Researcher: What surface does this binder cover? The target is an HTH arsR-type domain-containing protein: MACKPQTKKEMTGELKTILTAMAEIAGPCGCKDIAEKTGLESKAISCQLKSLKTNGYIDSPVRCKYSITAEGKAAL

The starting design is an 83-residue minibinder: SPEMERDTRALVNDARELVRENLRLLAGSPKYQRNLRRDLRAAQRFERVIQQGASEDILEDIWGEAMYIIIDVEDLAAEARNQ

This is the structural model for those sequences.
Amino acid sequence: MACKPQTKKEMTGELKTILTAMAEIAGPCGCKDIAEKTGLESKAISCQLKSLKTNGYIDSPVRCKYSITAEGKAAL
Amino acid sequence: SPEMERDTRALVNDARELVRENLRLLAGSPKYQRNLRRDLRAAQRFERVIQQGASEDILEDIWGEAMYIIIDVEDLAAEARNQ
Repeated sequence: MACKPQTKKEMTGELKTILTAMAEIAGPCGCKDIAEKTGLESKAISCQLKSLKTNGYIDSPVRCKYSITAEGKAAL
Repeated sequence: SPEMERDTRALVNDARELVRENLRLLAGSPKYQRNLRRDLRAAQRFERVIQQGASEDILEDIWGEAMYIIIDVEDLAAEARNQ
């Protein structure tokens, strides 16, 4: 299964679900943390994290962990 | 699962090749070399772990780390274009 890059700054339902979960965790989190909160598959979450980071909705304050940005919160 | 192992190995290979390409492309930029070499060592380590037989929990961890490497390298390359 391959990740498909997203080139548009649009919030899909799955992206919104992931971003909402990250806002609720309120701290650096990884794919497993998001999977536990959302029920989504870890591999799908990893792909969407790439899209979210490219669009500026999350950043990576520590290696292998991600946090929602102000722009990400505004996009919810 | 054999599918998960195959997919994870493919992603790690993609990450390793992306790092090697950017080590060559950015050879004149010492600023990026330390981070890229760290990423290369991580990808090589993940290749070895998969080859030795990784549990599904370990494969999930490796998948996330390999995606992190790809994202990290893409960020470094974009920053380098703006230097």

Modeller: It covers a positively charged face. The target's Lys43, Ser46, Cys47, Lys50 and Lys53 run along a helix, with Lys32 and a loop carrying Arg63, Cys64 and Tyr66 nearby. The binder's third helix makes most of the contacts, with help from the other two. All structures and outcomes here are computed, not measured.

Researcher: With the starting design as the incumbent, which way would binding move with Tyr68Trp/Asp75Leu?

Modeller: On the binder's third helix, Tyr68 rests against target Arg63 and Cys64, and Asp75 forms a salt bridge with target Lys53. Predicted binding moves downward. The mutant has no reliable placement on the target. A bulkier ring or the lost charge pair could be responsible, but the swaps come together.

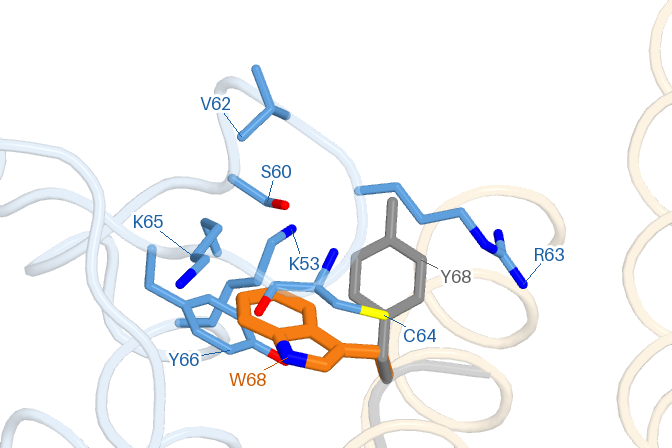
Tyr68Trp is overlaid on the earlier pose, with the old side chain gray, the new one orange, and target residues including Arg63, Cys64 and Tyr66 blue. Each close-up shows one of several predicted models, with close polar atoms joined by dashes; the discussion ignores those that don't recur across predictions.

Researcher: Does Ala42Thr weaken or strengthen the association?

Modeller: Ala42, on the binder's second helix, only grazes target Arg63. The swap is predicted to do neither. Threonine grazes it too, and although binder Tyr68 gains a hydrogen bond to target Ser60, position 42 seems peripheral. The incumbent stays.

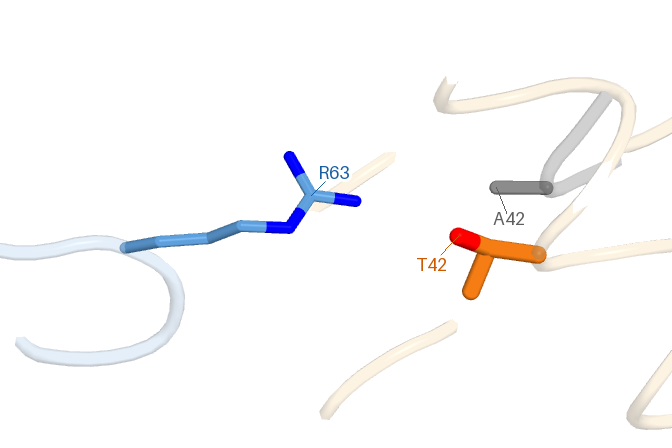
Ala42Thr is shown beside target Arg63.

Researcher: In which direction does Tyr68Ile push binding?

Modeller: This removes the ring lying against target Arg63 and Cys64. The prediction is downward, so tyrosine stays. No dependable complex emerges; a shorter, branched side chain probably cannot replace a flat aromatic surface against this loop.

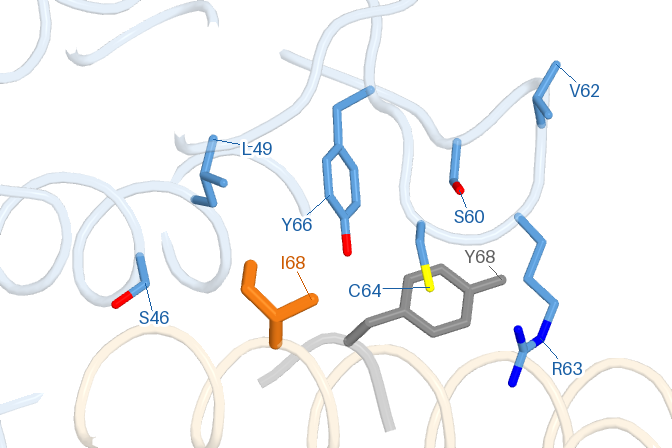
Tyr68Ile is shown with target residues including Arg63, Cys64 and Tyr66.

Researcher: Does the binder attach better after Gly64Ser?

Modeller: Binder Gly64, in the third helix, makes only glancing contact with target Ser46. Yes, the mutant is predicted to attach better, and it becomes the incumbent. Serine reaches target Cys31. It plausibly fills a small gap, and it may also steady the helix, since glycine is so flexible.

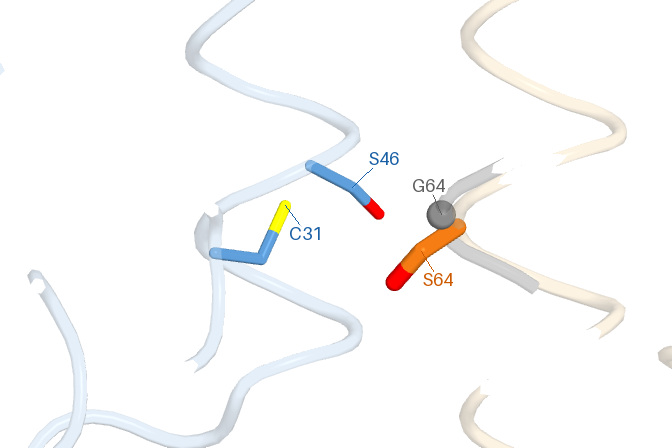
Gly64Ser is shown with target Cys31 and Ser46.

Researcher: What would you expect from Trp63Phe?

Modeller: Binder Trp63, next along that helix, leans on target Lys43 and hydrogen-bonds to Ser46. Expect much stronger binding; this swap is carried forward too. Phenylalanine gives up the hydrogen bond but nestles against target Ala2, Cys3, Lys43, Ser46 and Cys47, while binder Asp7 gains close contact with Lys43. The smaller ring apparently fits well enough to outweigh the lost polar contact.

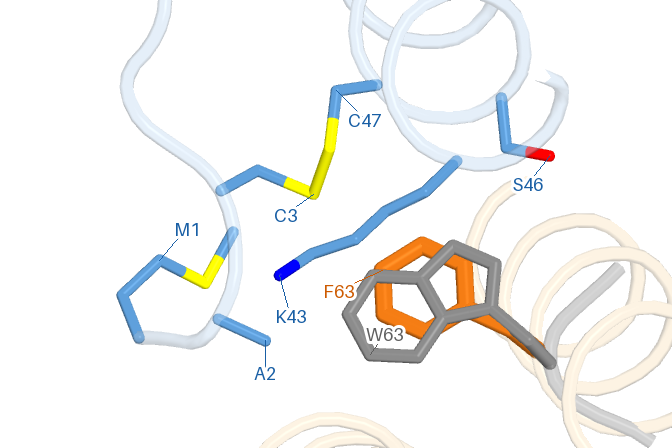
Trp63Phe is shown among target Met1, Ala2, Cys3, Lys43, Ser46 and Cys47.

Researcher: Is binding increased, decreased or unchanged by Asp7Asn?

Modeller: Asp7, on the binder's first helix, lies against target Lys43 and forms a salt bridge with it. Predicted binding is greatly decreased, so aspartate stays. Asparagine only brushes target Ala2 and Lys43, though binder Leu11 now meets Ala2. The likely cost is losing the salt bridge without a good substitute contact to that lysine.

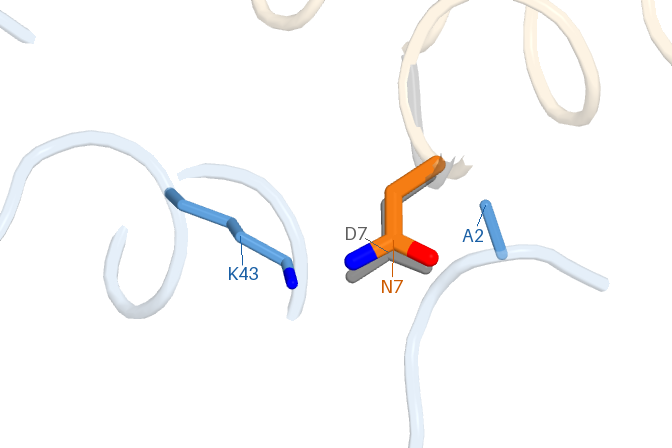
Asp7Asn is shown near target Ala2 and Lys43.

Researcher: If the incumbent acquires Met67Ile, where does binding move?

Modeller: Met67, midway along the binder's third helix, contacts target Ser46, Cys47 and Lys50. Predicted binding stays about flat, and methionine is retained. Isoleucine touches target Cys3 and Ser46. Binder Glu60 gains contact with target Ser42, while binder Arg38 and Ser64 lose their packing against target Arg63 and Cys31, respectively. The gains and losses may roughly cancel.

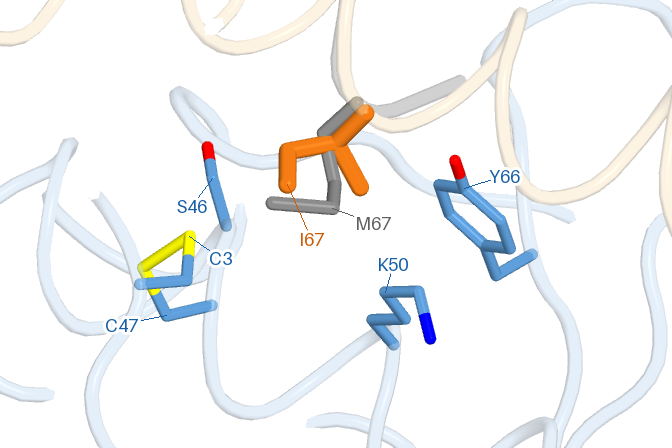
Met67Ile is shown with target Cys3, Ser46, Cys47, Lys50 and Tyr66.

Researcher: Does Phe63Glu/Glu65Arg weaken or strengthen the association?

Modeller: Binder Phe63 sits between the target's N-terminus and its Lys43 helix, while binder Glu65 scarcely reaches target Cys64. The pair weakens predicted binding sharply and is dropped. No trustworthy pose remains. Putting a charge in the ring's niche could be costly, as could adding arginine near a positive surface; neither is isolated.

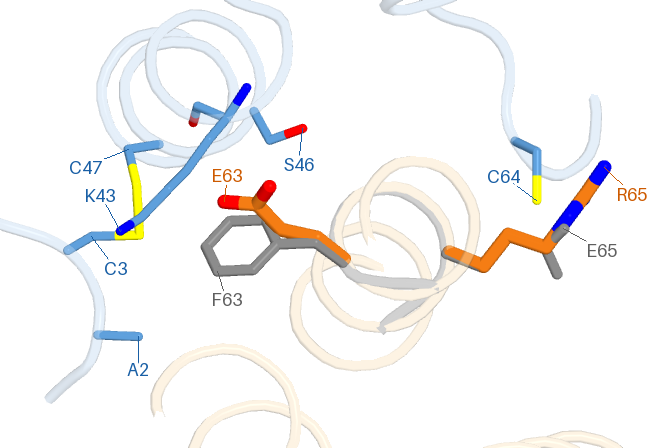
Phe63Glu/Glu65Arg is overlaid on the earlier pose, near target residues including Cys3, Lys43, Cys47 and Cys64.

Researcher: Which way does Phe63Tyr/Ile71Tyr push binding?

Modeller: This changes the same ring along with binder Ile71, which lies against target Lys50, Lys53 and Tyr66. Steeply downward, by prediction, so the incumbent holds. The mutant finds no convincing placement. Both swaps enlarge side chains already in close contact, so crowding at either site is plausible.

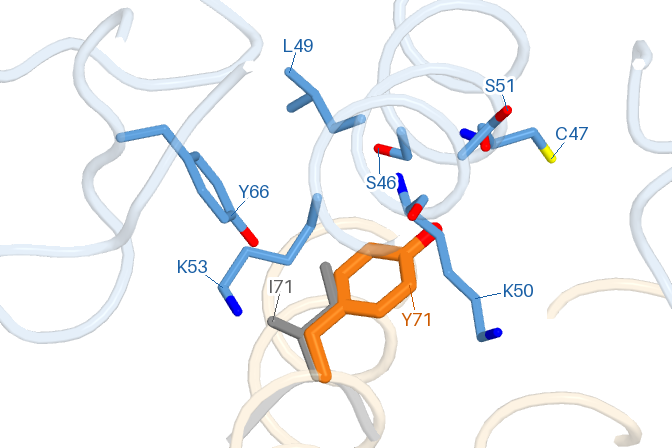
Ile71Tyr is overlaid on the earlier pose, with target residues including Lys50, Lys53 and Tyr66.

Researcher: Does the binder attach better with Asp75Leu alone?

Modeller: Binder Asp75 pairs with target Lys53. No, the mutant is predicted to attach far less well and is set aside. Leucine hardly touches the lysine, and a new contact between binder Glu60 and target Ser42 evidently does not compensate. This suggests that the charge pair matters, and that its loss may also hurt Tyr68Trp/Asp75Leu.

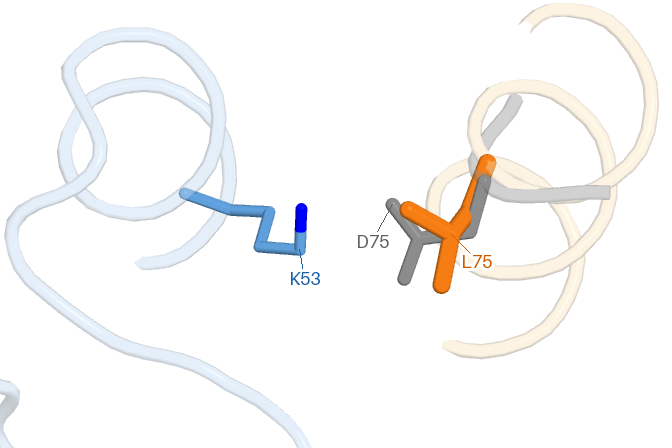
Asp75Leu is shown beside target Lys53.

Researcher: What would you expect from Asp39Asn/Tyr68Phe?

Modeller: Asp39, on the binder's second helix, forms a salt bridge with target Arg63, and binder Tyr68 rests on Arg63 and Cys64. Expect stronger binding; both swaps enter the incumbent. Asparagine holds Arg63 through a hydrogen bond, while phenylalanine keeps the ring's contacts and adds target Tyr66. The ring may sit better without its hydroxyl, but neither swap can take the credit alone.

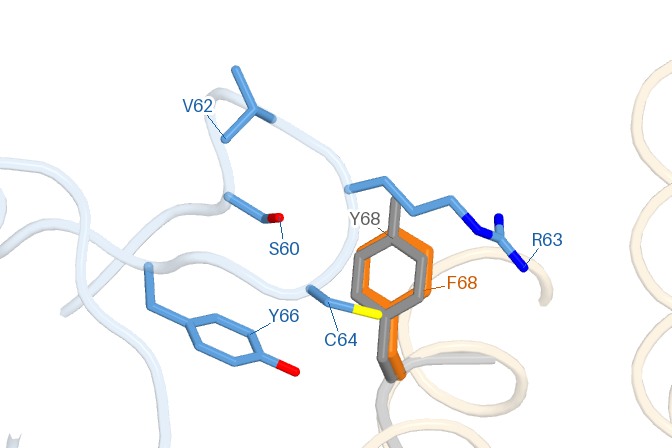
Tyr68Phe is shown with target Ser60, Val62, Arg63, Cys64 and Tyr66.

Researcher: How would you classify the effect of Leu11Arg/Phe68Tyr?

Modeller: Leu11, on the binder's first helix, skims target Met1 and Ala2, and Phe68 has the loop contacts just described. Predicted binding is greatly decreased, and neither swap is kept. Arginine skims target Cys3, while tyrosine keeps the ring's partners. Binder Asp7 loses its packing against target Lys43, and binder Phe63 loses target Ala2, although binder Arg38 no longer sits close to the like-charged target Arg63. The new arginine may disturb the region around the target's N-terminus, but the restored hydroxyl could contribute too.

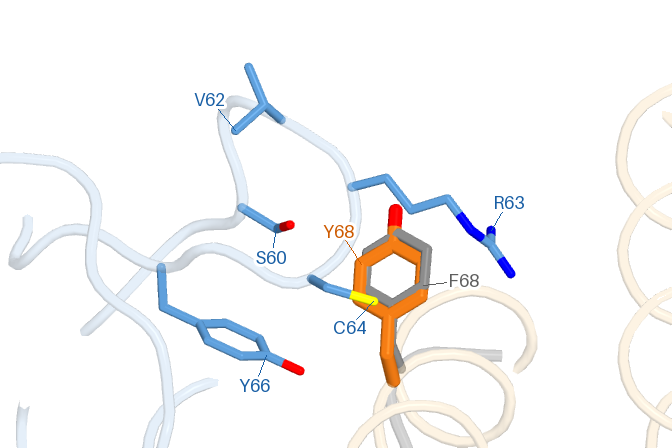
Phe68Tyr is shown with target Ser60, Val62, Arg63, Cys64 and Tyr66.

Researcher: Suppose the incumbent acquires Ile71Pro. Which way would binding move?

Modeller: Binder Ile71 sits against target Lys50, Lys53 and Tyr66. Far downward, the prediction says, so isoleucine stays. There is no credible bound pose. Proline lacks the backbone hydrogen that a helix uses for bonding, so it probably distorts the main binding helix as well as removing packing surface.

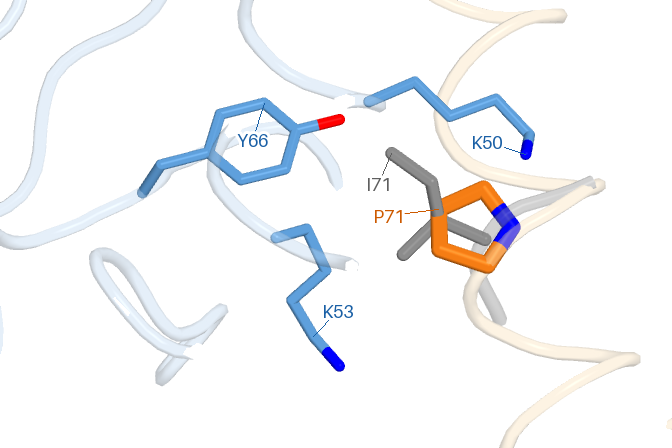
Ile71Pro is overlaid on the earlier pose beside target Lys50, Lys53 and Tyr66.

Researcher: Does Ser64Ile weaken or strengthen the association?

Modeller: Binder Ser64 touches target Cys31. The swap greatly weakens predicted binding and is discarded. Isoleucine reaches target Cys31, Ser46, Leu49 and Tyr66, but the binder shifts. Its Asp61 gains contact with target Cys64 and its Glu65 pairs with target Arg63, while its Met4 and Asp7 lose their hold on target Lys43, salt bridge included. The extra bulk seems to lever the first helix away, so more local contact need not mean a better interface.

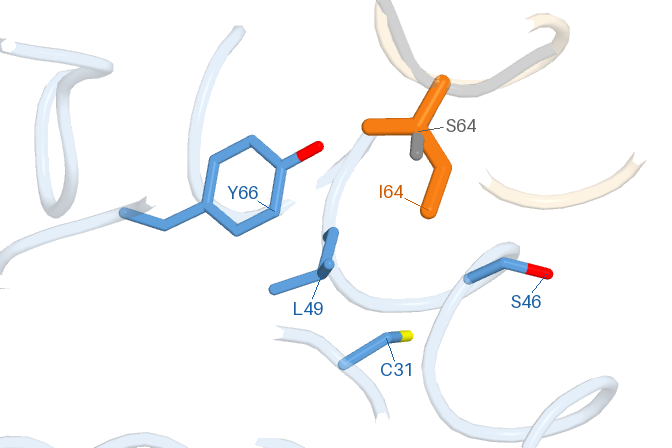
Ser64Ile is shown with the old binder overlaid on the new pose, near target Cys31, Ser46, Leu49 and Tyr66.

Researcher: In which direction does Asn39Leu/Met67Leu push binding?

Modeller: Binder Asn39 hydrogen-bonds to target Arg63, and binder Met67 lies across target Ser46, Cys47 and Lys50. Strongly downward, as modelled, leaving the incumbent in place. The mutant's placement is uncertain. Leucine's side chain cannot hydrogen-bond to arginine, and its branching may fit less well than flexible methionine; either swap could be responsible.

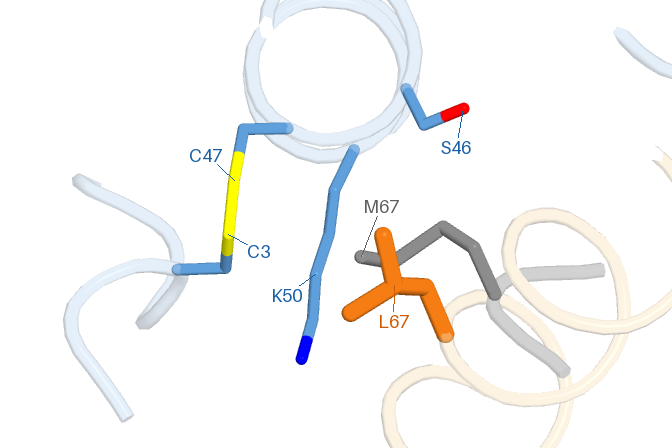
Met67Leu is shown with target Cys3, Ser46, Cys47 and Lys50.

Researcher: Does the binder attach better after Asp75Trp?

Modeller: Binder Asp75 still forms its salt bridge with target Lys53. No, predicted attachment is much poorer, and aspartate stays. No reliable pose emerges. Since leucine also fares badly here, the missing negative charge is the simplest shared explanation.

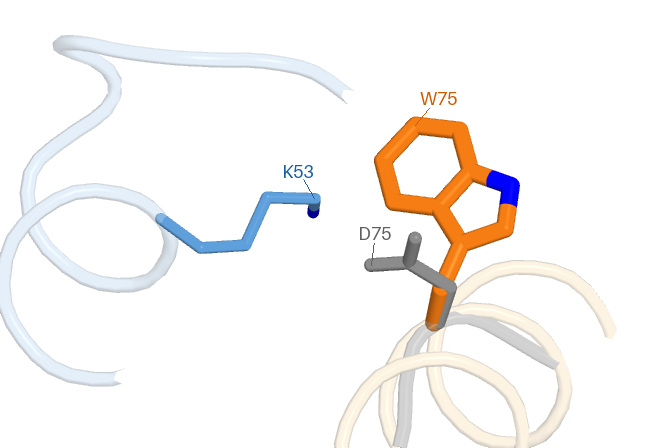
Asp75Trp is overlaid on the earlier pose beside target Lys53.

Researcher: What would you expect from Glu74Lys?

Modeller: Glu74, on the binder's third helix, forms a salt bridge with target Lys50. Expect far weaker binding, so the swap is not kept. The complex cannot be modelled with confidence. Reversing the charge probably turns attraction into repulsion.

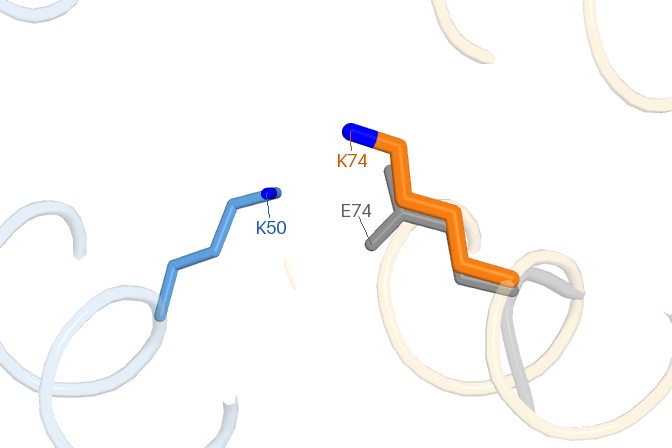
Glu74Lys is overlaid on the earlier pose beside target Lys50.

Researcher: Is binding increased, decreased or unchanged by Asp7Ser?

Modeller: Binder Asp7 rests against target Lys43 and pairs with its charge. Predicted binding is about unchanged, and the incumbent stays. Serine hydrogen-bonds to Lys43, which asparagine does not do in the earlier mutant. A well-placed polar contact may therefore be enough here, even without a charge.

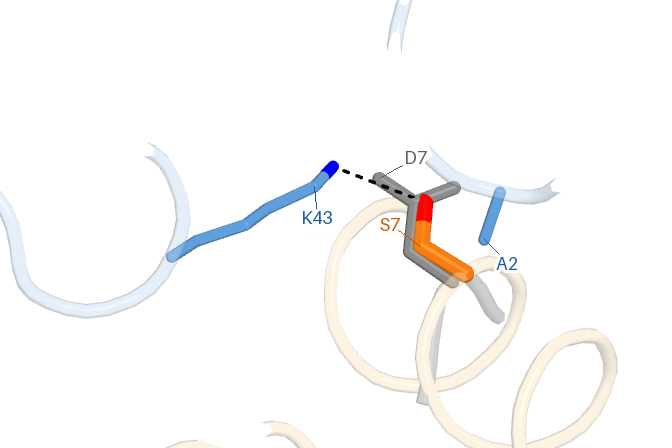
Asp7Ser is shown near target Ala2 and Lys43.

Researcher: Which design comes out best overall?

Modeller: The one carrying Asp39Asn/Trp63Phe/Gly64Ser/Tyr68Phe, which has a confidently modelled interface and is predicted to bind far better than the start. Its sequence is: SPEMERDTRALVNDARELVRENLRLLAGSPKYQRNLRRNLRAAQRFERVIQQGASEDILEDIFSEAMFIIIDVEDLAAEARNQ

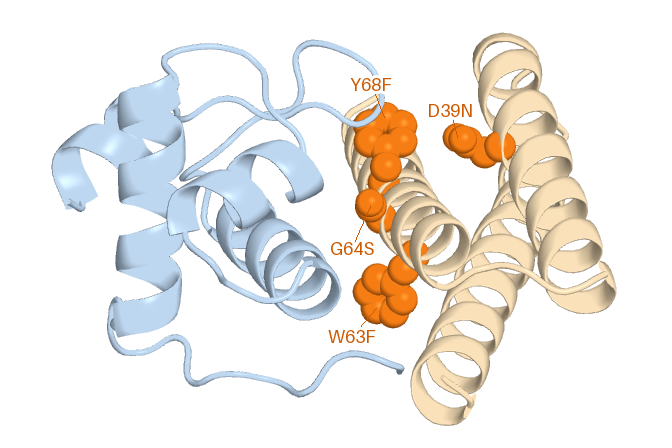
The whole final complex is shown with the target pale blue, the binder pale orange, and side chains that differ from the start as orange spheres.

Researcher: What does this target want from a binder?

Modeller: The predictions favor a helix with a closely fitted hydrophobic core bordered by acids. Binder Glu74 and Asp75 should stay negative to meet target Lys50 and Lys53. Binder Asp61 and Asp72 also pair with target Lys32 and Arg63, though no mutant probes them.

In the binder's central patch, they favor phenylalanine over tryptophan at 63, a small serine at 64, methionine or isoleucine at 67, and isoleucine at 71. Position 68 appears to need an aromatic ring, with phenylalanine favored in combination with Asn39, which hydrogen-bonds to target Arg63. Binder position 7 should engage target Lys43 directly, as aspartate and serine do.

They argue against bulk at 64, proline in the binding helix, hydrophobic replacements at 75, asparagine at 7, and a positive charge facing target Lys50.